# Computed sequence changes in a nanobody against a Bola-like protein from Coemansia

Target, a Bola-like protein from unclassified Coemansia: MSSLPDDIKLKAEAEFPGCQVFLDDISGGCGAMYRVTLVWDGFEGMNRLKKHQRVNAAFKAEIAKMHAFEQKTFTKAQYEEELAKTATNPEETQ

Starting nanobody, numbered sequentially along the chain: QVQLQESGGGLVQAGGSLRLSCAASERLSDFQSMGWFRQGPGKEREFAAAIIIFVGTTYYADSVKGRFTISRDNDKNTVYLQMNSLKPDDTAVYYCAAIRGPNLRFRPTPSSFDYWGQGTQVTVSS

In silico complex, binder last:
């Protein structure tokens, strides 16, 4: 018997080959509200609408079981840029 | 349950080298980041080095840049810290730590890390 988080991770590996996927339960433990974060260079060249549609299509069955679904999508370069912003924060080096 | 196990600590003379290993009980790809912190006598735990697992980007504290190198071997679920040109001030308990994520802004502070090893002692003698 697979859980919804396990199904999402398997689907991510199949639909976004070579991606990094993160899954957050945003329901406070009820299991019905999730945020998926995907890092995948296949998003390169896609506008927001196309990324949204691609992700929703990949997780259609899983989203149907949820109260809420949020997504965050990045290429590898965008992901590195986001992470680097706080690593070089002057407050942490002073 | 995530477990991180450090090894490779010991006594070494100043100018020497040592390689620390941190074995994770899960695939490294389950983590956003892994890194090393250290706590010297009478000091607070401080950041030494980290690697962003998926992309391989590394970060270093100024005090160790050019001397320490962090790396990973995904097949062995292990992260390494190669420490060269060791100084007495490098004497500390070295802790492996990991962030599961998603923490989309990397902050090299102890409070940012979710999982911790028990530490391995490194002593650098003159």
């Amino acid at each position: 018997m697979s859980s919804l988080p396990d199904d999402i991770k398997l689907k991510a590996e199949a639909e976004f080959p070579g991606c990094q996927v993160f899954l957050d339960d945003i329901s406070g433990g009820c299991g019905a509200m999730y945020r998926v974060t995907l890092v995948w260079d296949g998003f390169e060249g896609m506008n927001r609408l196309k990324k949204h549609q691609r992700v929703n299509a990949a997780f259609k069955a899983e989203i149907a079981k949820m109260h809420a679904f949020e997504q965050k999508t990045f290429t590898k370069a965008q992901y590195e840029e986001e992470l680097a912003k706080t690593a070089t924060n002057p407050e942490e080096t002073q | 349950q995530v477990q991180l196990q450090e090894s490779g600590g010991g006594l070494v003379q100043a100018g020497g080298s040592l390689r620390l290993s941190c074995a994770a009980s899960e695939r490294l790809s389950d983590f956003q980041s892994m890194g090393w912190f250290r706590q010297g006598p009478g000091k607070e735990r401080e950041f030494a080095a980290a690697i962003i697992i998926f992309v391989g980007t590394t970060y270093y504290a100024d005090s160790v840049k050019g001397r320490f190198t962090i790396s990973r071997d995904n097949d062995k679920n292990t992260v390494y810290l190669q420490m060269n040109s060791l100084k007495p001030d490098d004497t500390a308990v070295y802790y492996c730590a990991a962030i599961r994520g998603p923490n989309l802004r990397f902050r090299p502070t102890p409070s940012s890390f979710d999982y911790w090893g028990q530490g391995t002692q490194v002593t650098v003698s003159s």

Nothing here was measured at the bench: the structures and the outcomes are all computed predictions.

## p.Leu28Thr, p.Ser33Ala, p.Val55Phe and p.Thr109Glu

Leu28 and Ser33 of the binder lay in the first antigen-binding loop (CDR1) and Thr109 in the third (CDR3); none had a steady target contact. Val55, in CDR2, rested against the target's Lys76, Tyr79 and Glu80. The variant came out far behind the parent sequence in the prediction, and the parent was kept. The model no longer placed the binder reliably, so no new contacts could be read. Phe is much larger than Val, and its bulk may have been hard to fit at position 55, although the four mutations were not separated.

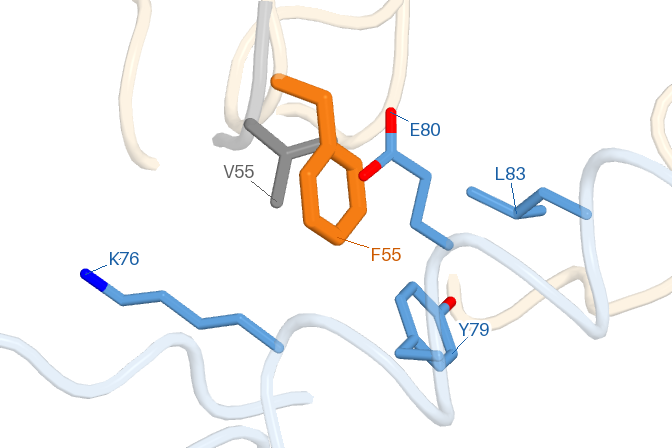
Close-up of p.Val55Phe, old side chain gray and new one orange, with target residues Lys76, Tyr79, Glu80 and Leu83 in blue. The close-ups each come from a single predicted structure, whose polar contacts are dashed; some don't hold up in repeat predictions, and the text doesn't count them.

## p.Phe31Trp

Phe31, in CDR1, made no steady contact with the target. Its replacement by Trp, a larger aromatic residue, was predicted to be tolerated, with binding about the same; the parent sequence stayed unchanged. Trp31 only grazed the target's Gln20 and Phe22, while the binder's Ile52 lost its contact with Tyr79. The slightness of the new contacts probably explains why so little changed.

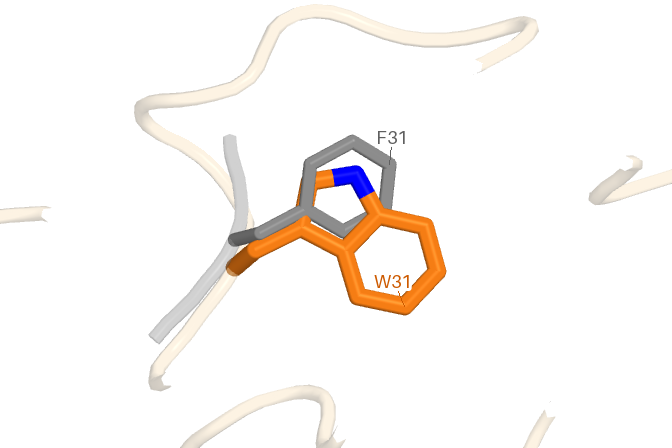
Close-up of p.Phe31Trp, with no target residue close enough to be drawn.

## p.Arg27Asn, p.Gln32Leu, p.Phe54Tyr and p.Phe106Gln

Arg27 (CDR1) had no steady target contact, whereas Gln32 (CDR1) lay against Phe22. Phe54, in CDR2, was buried among the target's Gly18, Cys19, Gln20, Val39 and Lys76. Phe106, in CDR3, touched Leu83 and Ala87 and made backbone hydrogen bonds to Thr86 and Ala87. Together, these mutations were predicted to be severely damaging, and the parent sequence was retained. No dependable bound arrangement remained to show new contacts. Replacing Phe106 with polar Gln probably cost hydrophobic contact, but the variant could not assign the loss to any one position.

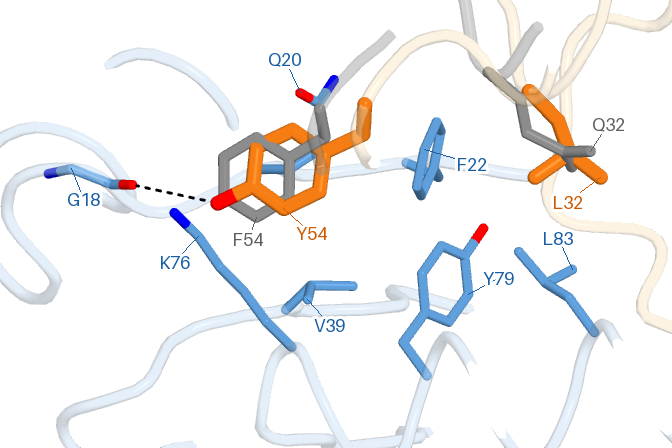
Close-up of p.Phe54Tyr and p.Gln32Leu, with target residues Gly18, Gln20, Phe22, Val39, Lys76, Tyr79 and Leu83.

## p.Gly101Tyr, p.Pro102Asn, p.Leu104Val and p.Phe106Lys

All four positions were in CDR3. Gly101 brushed Phe22, Pro102 touched Phe22 and Asp24, and Leu104 sat against Thr37, Lys72, Phe74 and Tyr79. Phe106 had the contacts with Leu83, Thr86 and Ala87 described above. The variant was predicted to weaken binding, and the parent sequence was kept.

The binder shifted on the target. Tyr101 gained contacts with Gln20 and Phe22 and a side-chain hydrogen bond to the backbone of Val21, and the binder's Asn103 reached Pro5 and Val21. Against this, Asn102 and Val104 kept only slight contacts, Lys106 had none, and Thr57 lost its hydrogen bond to Glu80. The new polar contacts probably did not make up for the hydrophobic surface lost at positions 104 and 106.

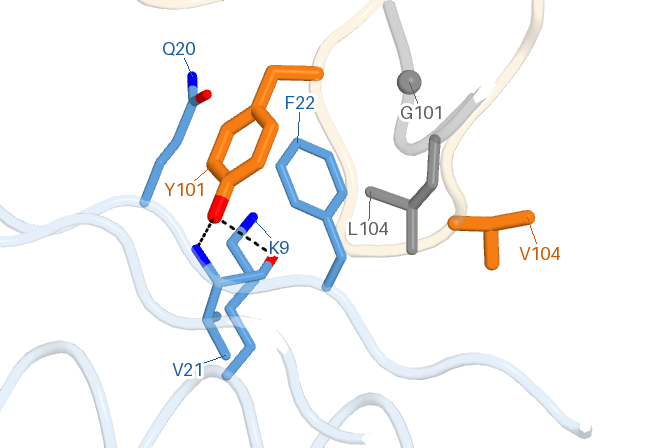
Close-up of p.Leu104Val and p.Gly101Tyr, the old binder laid onto the new arrangement, with target residues Lys9, Gln20, Val21 and Phe22.

## p.Ile52Pro and p.Arg107Phe

Ile52, in CDR2, lay against the target's Tyr79 and Leu83; Arg107, in CDR3, lay against Thr86. The double variant came out behind in the prediction and was not carried forward. Pro52 kept Leu83 but lost Tyr79, and Phe107 touched Ala87 instead of Thr86. The binder also moved: Leu104 gained Glu82, Leu83 and Thr86 but lost Phe74, while Val55 lost Lys76 and Arg105 lost Thr86. Pro restricts the backbone and may have disturbed CDR2, though the contribution of Phe107 was not isolated.

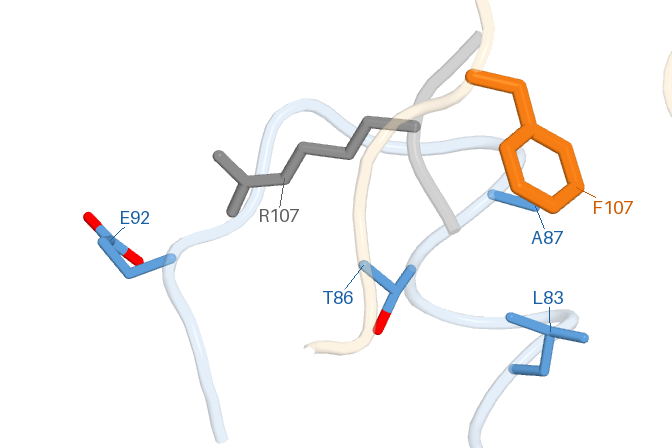
Close-up of p.Arg107Phe, with target residues Leu83, Thr86, Ala87 and Glu92.

## p.Arg107Trp

This variant changed only Arg107, which still lay against the target's Thr86 in the parent sequence. The mutation was predicted to be advantageous, so Trp107 became part of the parent sequence. Trp107 also contacted Thr86, but neighboring Phe106 lost both its contact and its backbone hydrogen bond with Ala87. The listed contacts therefore do not explain the predicted gain.

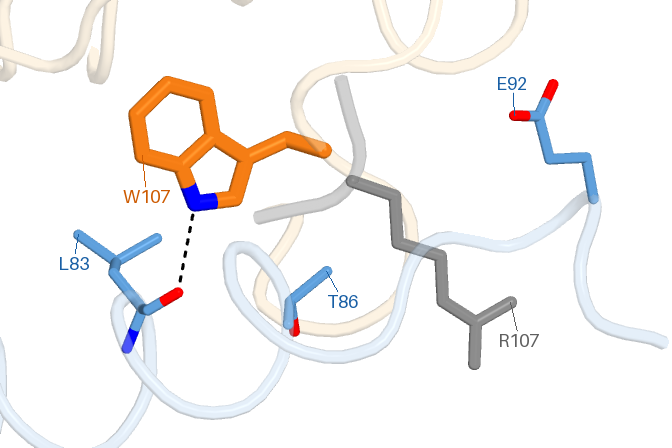
Close-up of p.Arg107Trp, with target residues Leu83, Thr86 and Glu92.

## p.Thr109Glu

Thr109, in CDR3, had no steady contact with the target. Tested alone, its mutation to Glu made next to no difference to predicted binding, and the parent sequence kept Thr109. Glu109 also lacked a steady contact, which fits the flat result. The one recorded gain was elsewhere, where the binder's Pro102 reached Thr37.

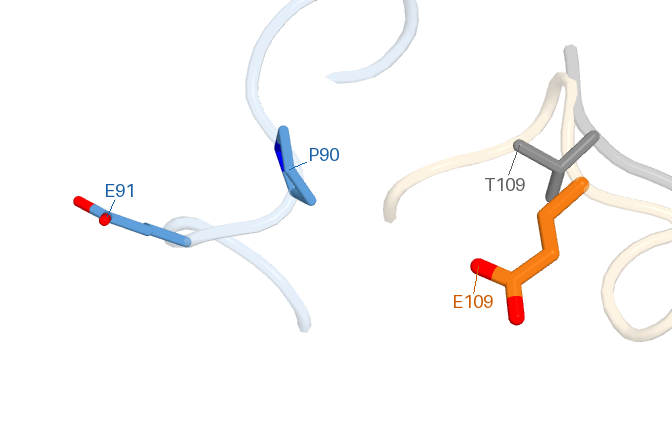
Close-up of p.Thr109Glu, with target residues Pro90 and Glu91.

## p.Ser29His, p.Phe31Ile, p.Ile52Ala and p.Arg105Glu

In CDR1, Ser29 made a backbone hydrogen bond to the target's Gln20, and Phe31 grazed the same residue. Ile52 (CDR2) lay against Tyr79 and Leu83, and Arg105 (CDR3) touched Thr86 lightly. The combination was predicted to weaken binding greatly, leaving the parent sequence in place.

His29 kept the backbone bond to Gln20 and added a side-chain hydrogen bond to the backbone of Cys19. Ile31 gained a backbone hydrogen bond to Gln20, and Glu105 still met Thr86 only lightly. Ala52, however, kept just a slight contact with Leu83. Its smaller side chain offers less hydrophobic surface, a plausible part of the loss.

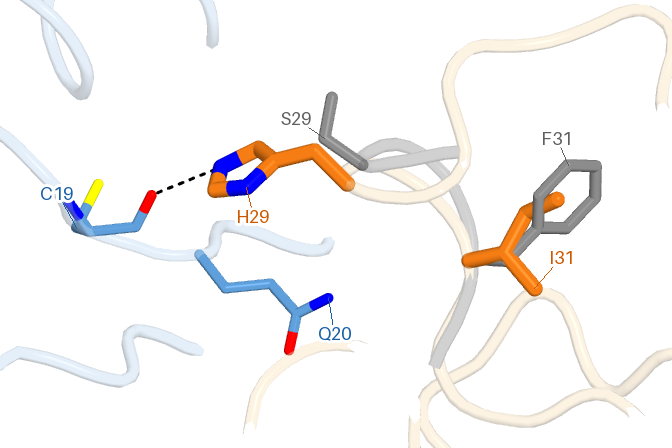
Close-up of p.Ser29His and p.Phe31Ile, with target residues Cys19 and Gln20.

## p.Phe54Trp, p.Pro102Leu, p.Leu104Phe and p.Ser111Arg

Phe54 (CDR2) contacted Gly18, Cys19, Gln20, Val39, Lys76 and Tyr79 of the target. In CDR3, Pro102 touched Phe22, Leu104 met Phe74, Tyr79 and Leu83 and made a backbone hydrogen bond to Thr86, and Ser111 had no steady contact. The variant fell far behind in the prediction, and the parent sequence was unchanged. Its binding arrangement was too uncertain to interpret. Trp and Phe are bulkier than the residues they replaced at positions 54 and 104, so crowding is possible but unproven.

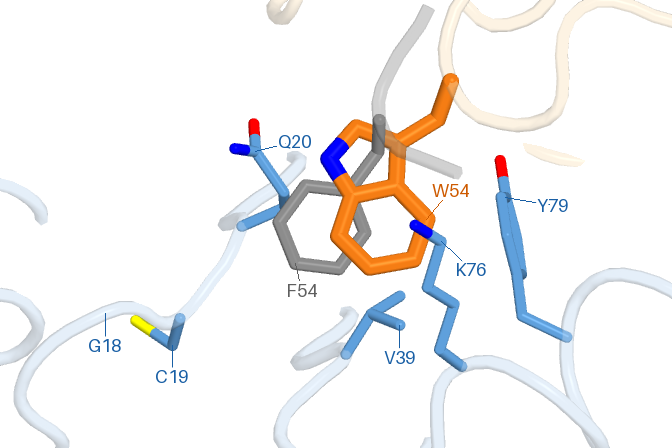
Close-up of p.Phe54Trp, with target residues Gly18, Cys19, Gln20, Val39, Lys76 and Tyr79.

## p.Ser33Ala, p.Trp107Tyr, p.Pro108Leu and p.Thr109Glu

Ser33 and Thr109 lacked steady target contacts. Trp107 lay against Thr86, and Pro108, next to it in CDR3, only skimmed Ala87. This combination came out ahead in the prediction, and all four mutations entered the parent sequence. Tyr107 contacted both Thr86 and Pro90, Leu108 rested more fully on Ala87, and Phe106 recovered its contact and backbone hydrogen bond with Ala87. Ala33 and Glu109 remained without steady contacts. The added hydrophobic contact from Leu108 may have helped, but the gain belongs to the group.

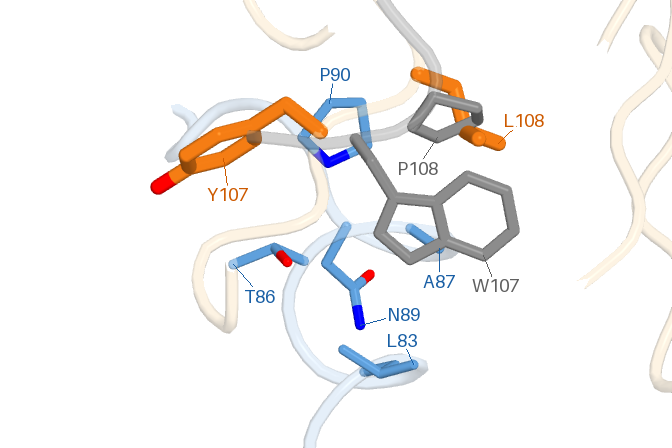
Close-up of p.Trp107Tyr and p.Pro108Leu, with target residues Leu83, Thr86, Ala87, Asn89 and Pro90.

## p.Tyr107Phe

Tyr107 contacted the target's Thr86 and Pro90. Removing only its hydroxyl group, by mutation to Phe, was predicted to be damaging, and Tyr107 was retained. Phe107 kept Thr86 but lost Pro90, and Phe106 lost Leu83. Leu104 meanwhile gained contact with Glu82 and a backbone hydrogen bond to Thr86. The result suggests that a polar group is useful at position 107, although no hydrogen bond from the Tyr side chain to the target was seen.

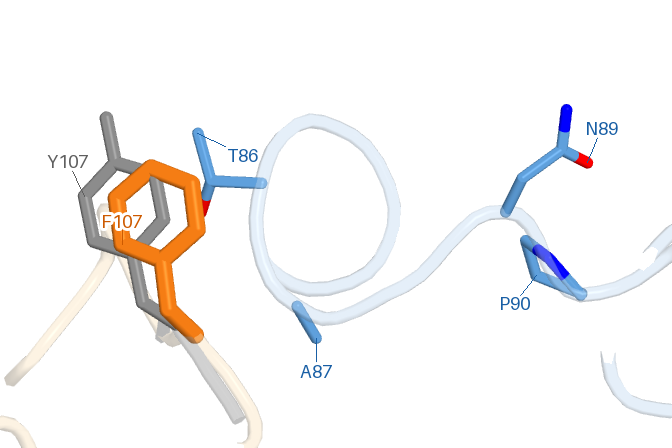
Close-up of p.Tyr107Phe, with target residues Thr86, Ala87, Asn89 and Pro90.

## p.Gly101Leu and p.Pro102Leu

These neighbors in CDR3 touched the edge of the target: Gly101 grazed Phe22, and Pro102 lay against Phe22 and Asp24. Changing both to Leu was predicted to be strongly damaging, and the parent sequence stood. Leu101 skimmed Leu23 and Asp24, and Leu102 contacted Phe22 and Thr37. Val55 gained Tyr79 and Leu104 gained a backbone hydrogen bond to Thr86, but Phe106 lost its backbone hydrogen bonds to both Thr86 and Ala87. Gly and Pro have distinctive backbone preferences, so losing both may have disturbed the loop.

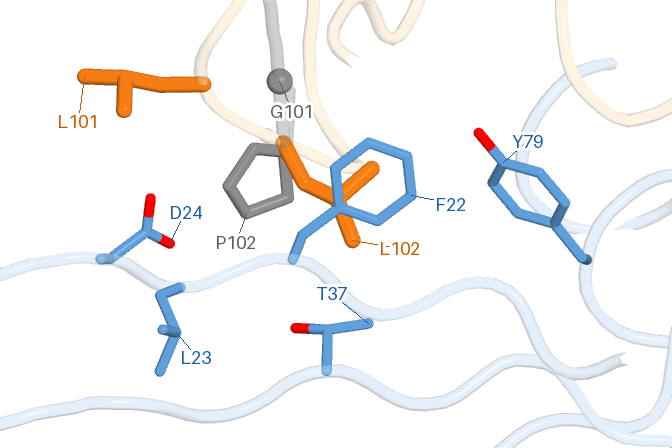
Close-up of p.Pro102Leu and p.Gly101Leu, with target residues Phe22, Leu23, Asp24, Thr37 and Tyr79.

## p.Phe54Leu, p.Thr57Ala, p.Tyr59Arg and p.Gly101Pro

Three of these positions were in CDR2. Phe54 occupied its site among Gly18, Cys19, Gln20, Val39 and Lys76, Thr57 was hydrogen-bonded to Glu80, and Tyr59 lay against Ala87. Gly101, in CDR3, brushed Phe22. The variant was predicted to bind far more weakly, and none of its mutations was kept. No trustworthy new contacts emerged. Ala lacks the hydroxyl group of Thr57 and could not replace its side-chain hydrogen bonding, one likely cost among several.

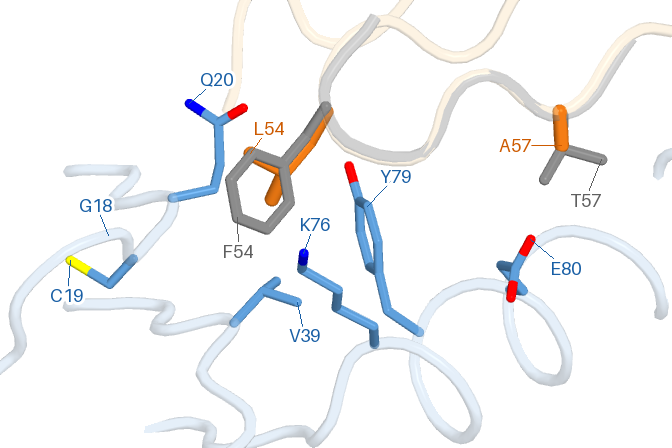
Close-up of p.Phe54Leu and p.Thr57Ala, the variant laid onto the earlier design's position, with target residues Gly18, Cys19, Gln20, Val39, Lys76, Tyr79 and Glu80.

## p.Leu28Thr and p.Tyr107Thr

Leu28, in CDR1, had no steady target contact, while Tyr107 lay against Thr86 and Pro90. The pair was predicted to strengthen binding, and both mutations joined the parent sequence. Thr28 still made no steady contact, and Thr107 only lightly met Thr86, Ala87 and Thr88. Elsewhere, the binder's Asp30 formed a salt bridge with Lys9, and Phe31 and Arg105 gained backbone hydrogen bonds to Gln20 and Thr86. Phe106 lost its backbone bond with Ala87. The new charge pairing may account for part of the gain, but neither mutation can be credited alone.

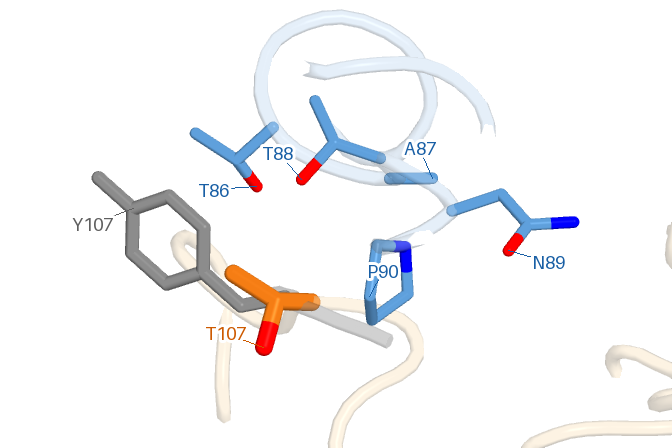
Close-up of p.Tyr107Thr, with target residues Thr86, Ala87, Thr88, Asn89 and Pro90.

## p.Gln32Ser, p.Phe54Lys, p.Leu108Ile and p.Glu109Ala

Gln32 touched the target's Phe22 and Leu83, and Phe54 kept its broad contacts in CDR2. Leu108 lay against Ala87, and Glu109 now met Pro90. The four mutations together came out far behind, so the parent sequence was preserved. The predicted complex was too unsettled to supply new contacts. Lys54 would have brought a positive charge into a site containing the target's Lys76, making repulsion a likely contributor.

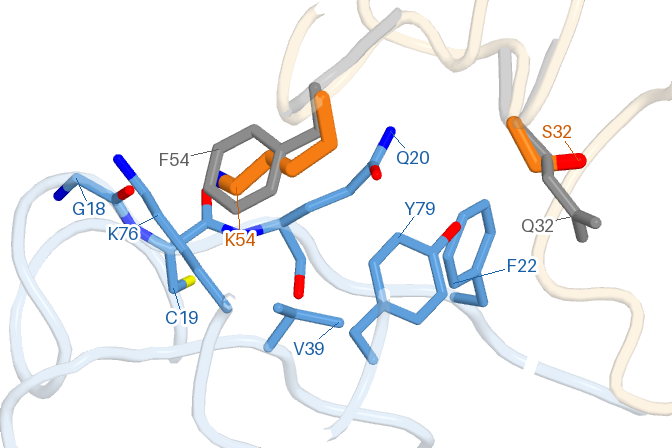
Close-up of p.Phe54Lys and p.Gln32Ser, the variant laid onto the earlier design's position, with target residues Gly18, Cys19, Gln20, Phe22, Val39, Lys76 and Tyr79.

## p.Asp30Phe, p.Phe54Asn, p.Leu104Thr and p.Leu108Pro

Asp30 held the salt bridge with Lys9, and Phe54 its usual group of target residues. Leu104 contacted Phe74 and Tyr79, and Leu108 contacted Ala87. The variant was predicted to be highly damaging and was not adopted. Again, its placement on the target could not be trusted. Phe30 carries no charge to pair with Lys9, which probably contributed, alongside the changes at three hydrophobic contacts.

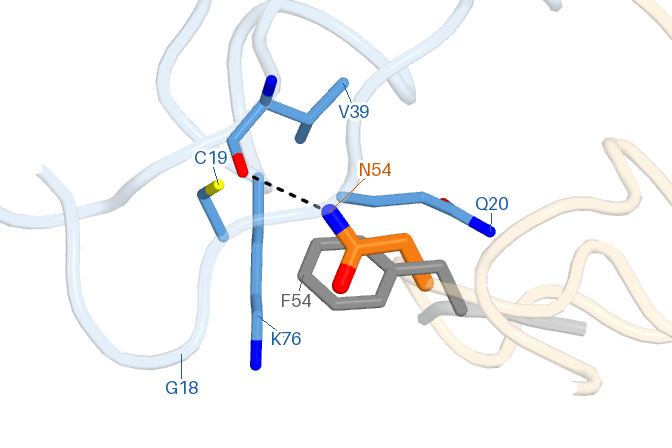
Close-up of p.Phe54Asn, with target residues Gly18, Cys19, Gln20, Val39 and Lys76.

## Final sequence

The best design overall was the parent sequence left after the last variant. It carried Thr28, Ala33, Thr107, Leu108 and Glu109, and its predicted binding was far better than that of the starting nanobody.

Final nanobody: QVQLQESGGGLVQAGGSLRLSCAASERTSDFQAMGWFRQGPGKEREFAAAIIIFVGTTYYADSVKGRFTISRDNDKNTVYLQMNSLKPDDTAVYYCAAIRGPNLRFTLEPSSFDYWGQGTQVTVSS

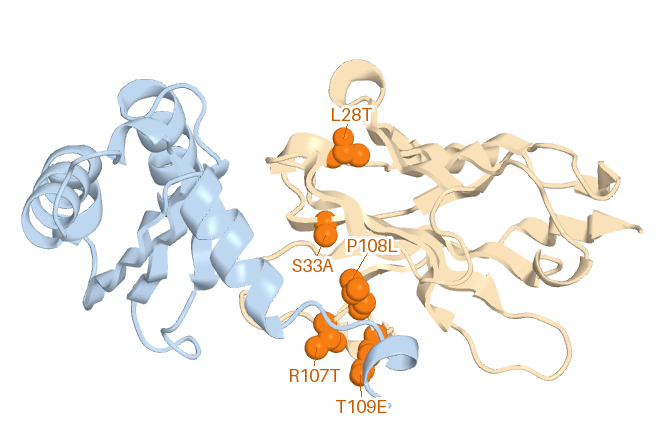
The whole final complex, with the target pale blue, the binder pale orange and the side chains that differ from the start shown as orange spheres.

## What this target wants from a binder

The predictions favored a hydrophobic core made by the binder's Phe54, Leu104 and Phe106. Phe54 filled the site around Gly18, Cys19, Gln20, Val39 and Lys76. Tyr, Trp, Leu, Lys and Asn there all appeared in variants that fell far behind, but always with other mutations. Leu104 and Phe106 likewise had no successful replacement, and none was tested alone.

Around this core, the predictions favored Ile52 against Leu83, Thr57 bonded to Glu80, and Asp30 paired with Lys9. The Gly101-Pro102 pair was best left intact, since changing just those two residues to Leu was strongly damaging. Val55 also seemed best kept. The other three mutations tested with Phe55 were later accepted in other combinations, which casts suspicion on Phe55 without proving it.

Position 107 favored an uncharged side chain with some polar character: Trp improved on Arg, and Phe was worse than Tyr, each in a single change. Thr107 followed, but only together with Thr28. Leu108 suited Ala87 as part of a successful group, and position 109 tolerated Glu.

The main things to avoid were polar or charged replacements in the hydrophobic core and the loss of charge pairing near Lys9. Acidic residues near the target's Glu92 also deserve caution, because the binder's Asp62 remained close to it in the final model.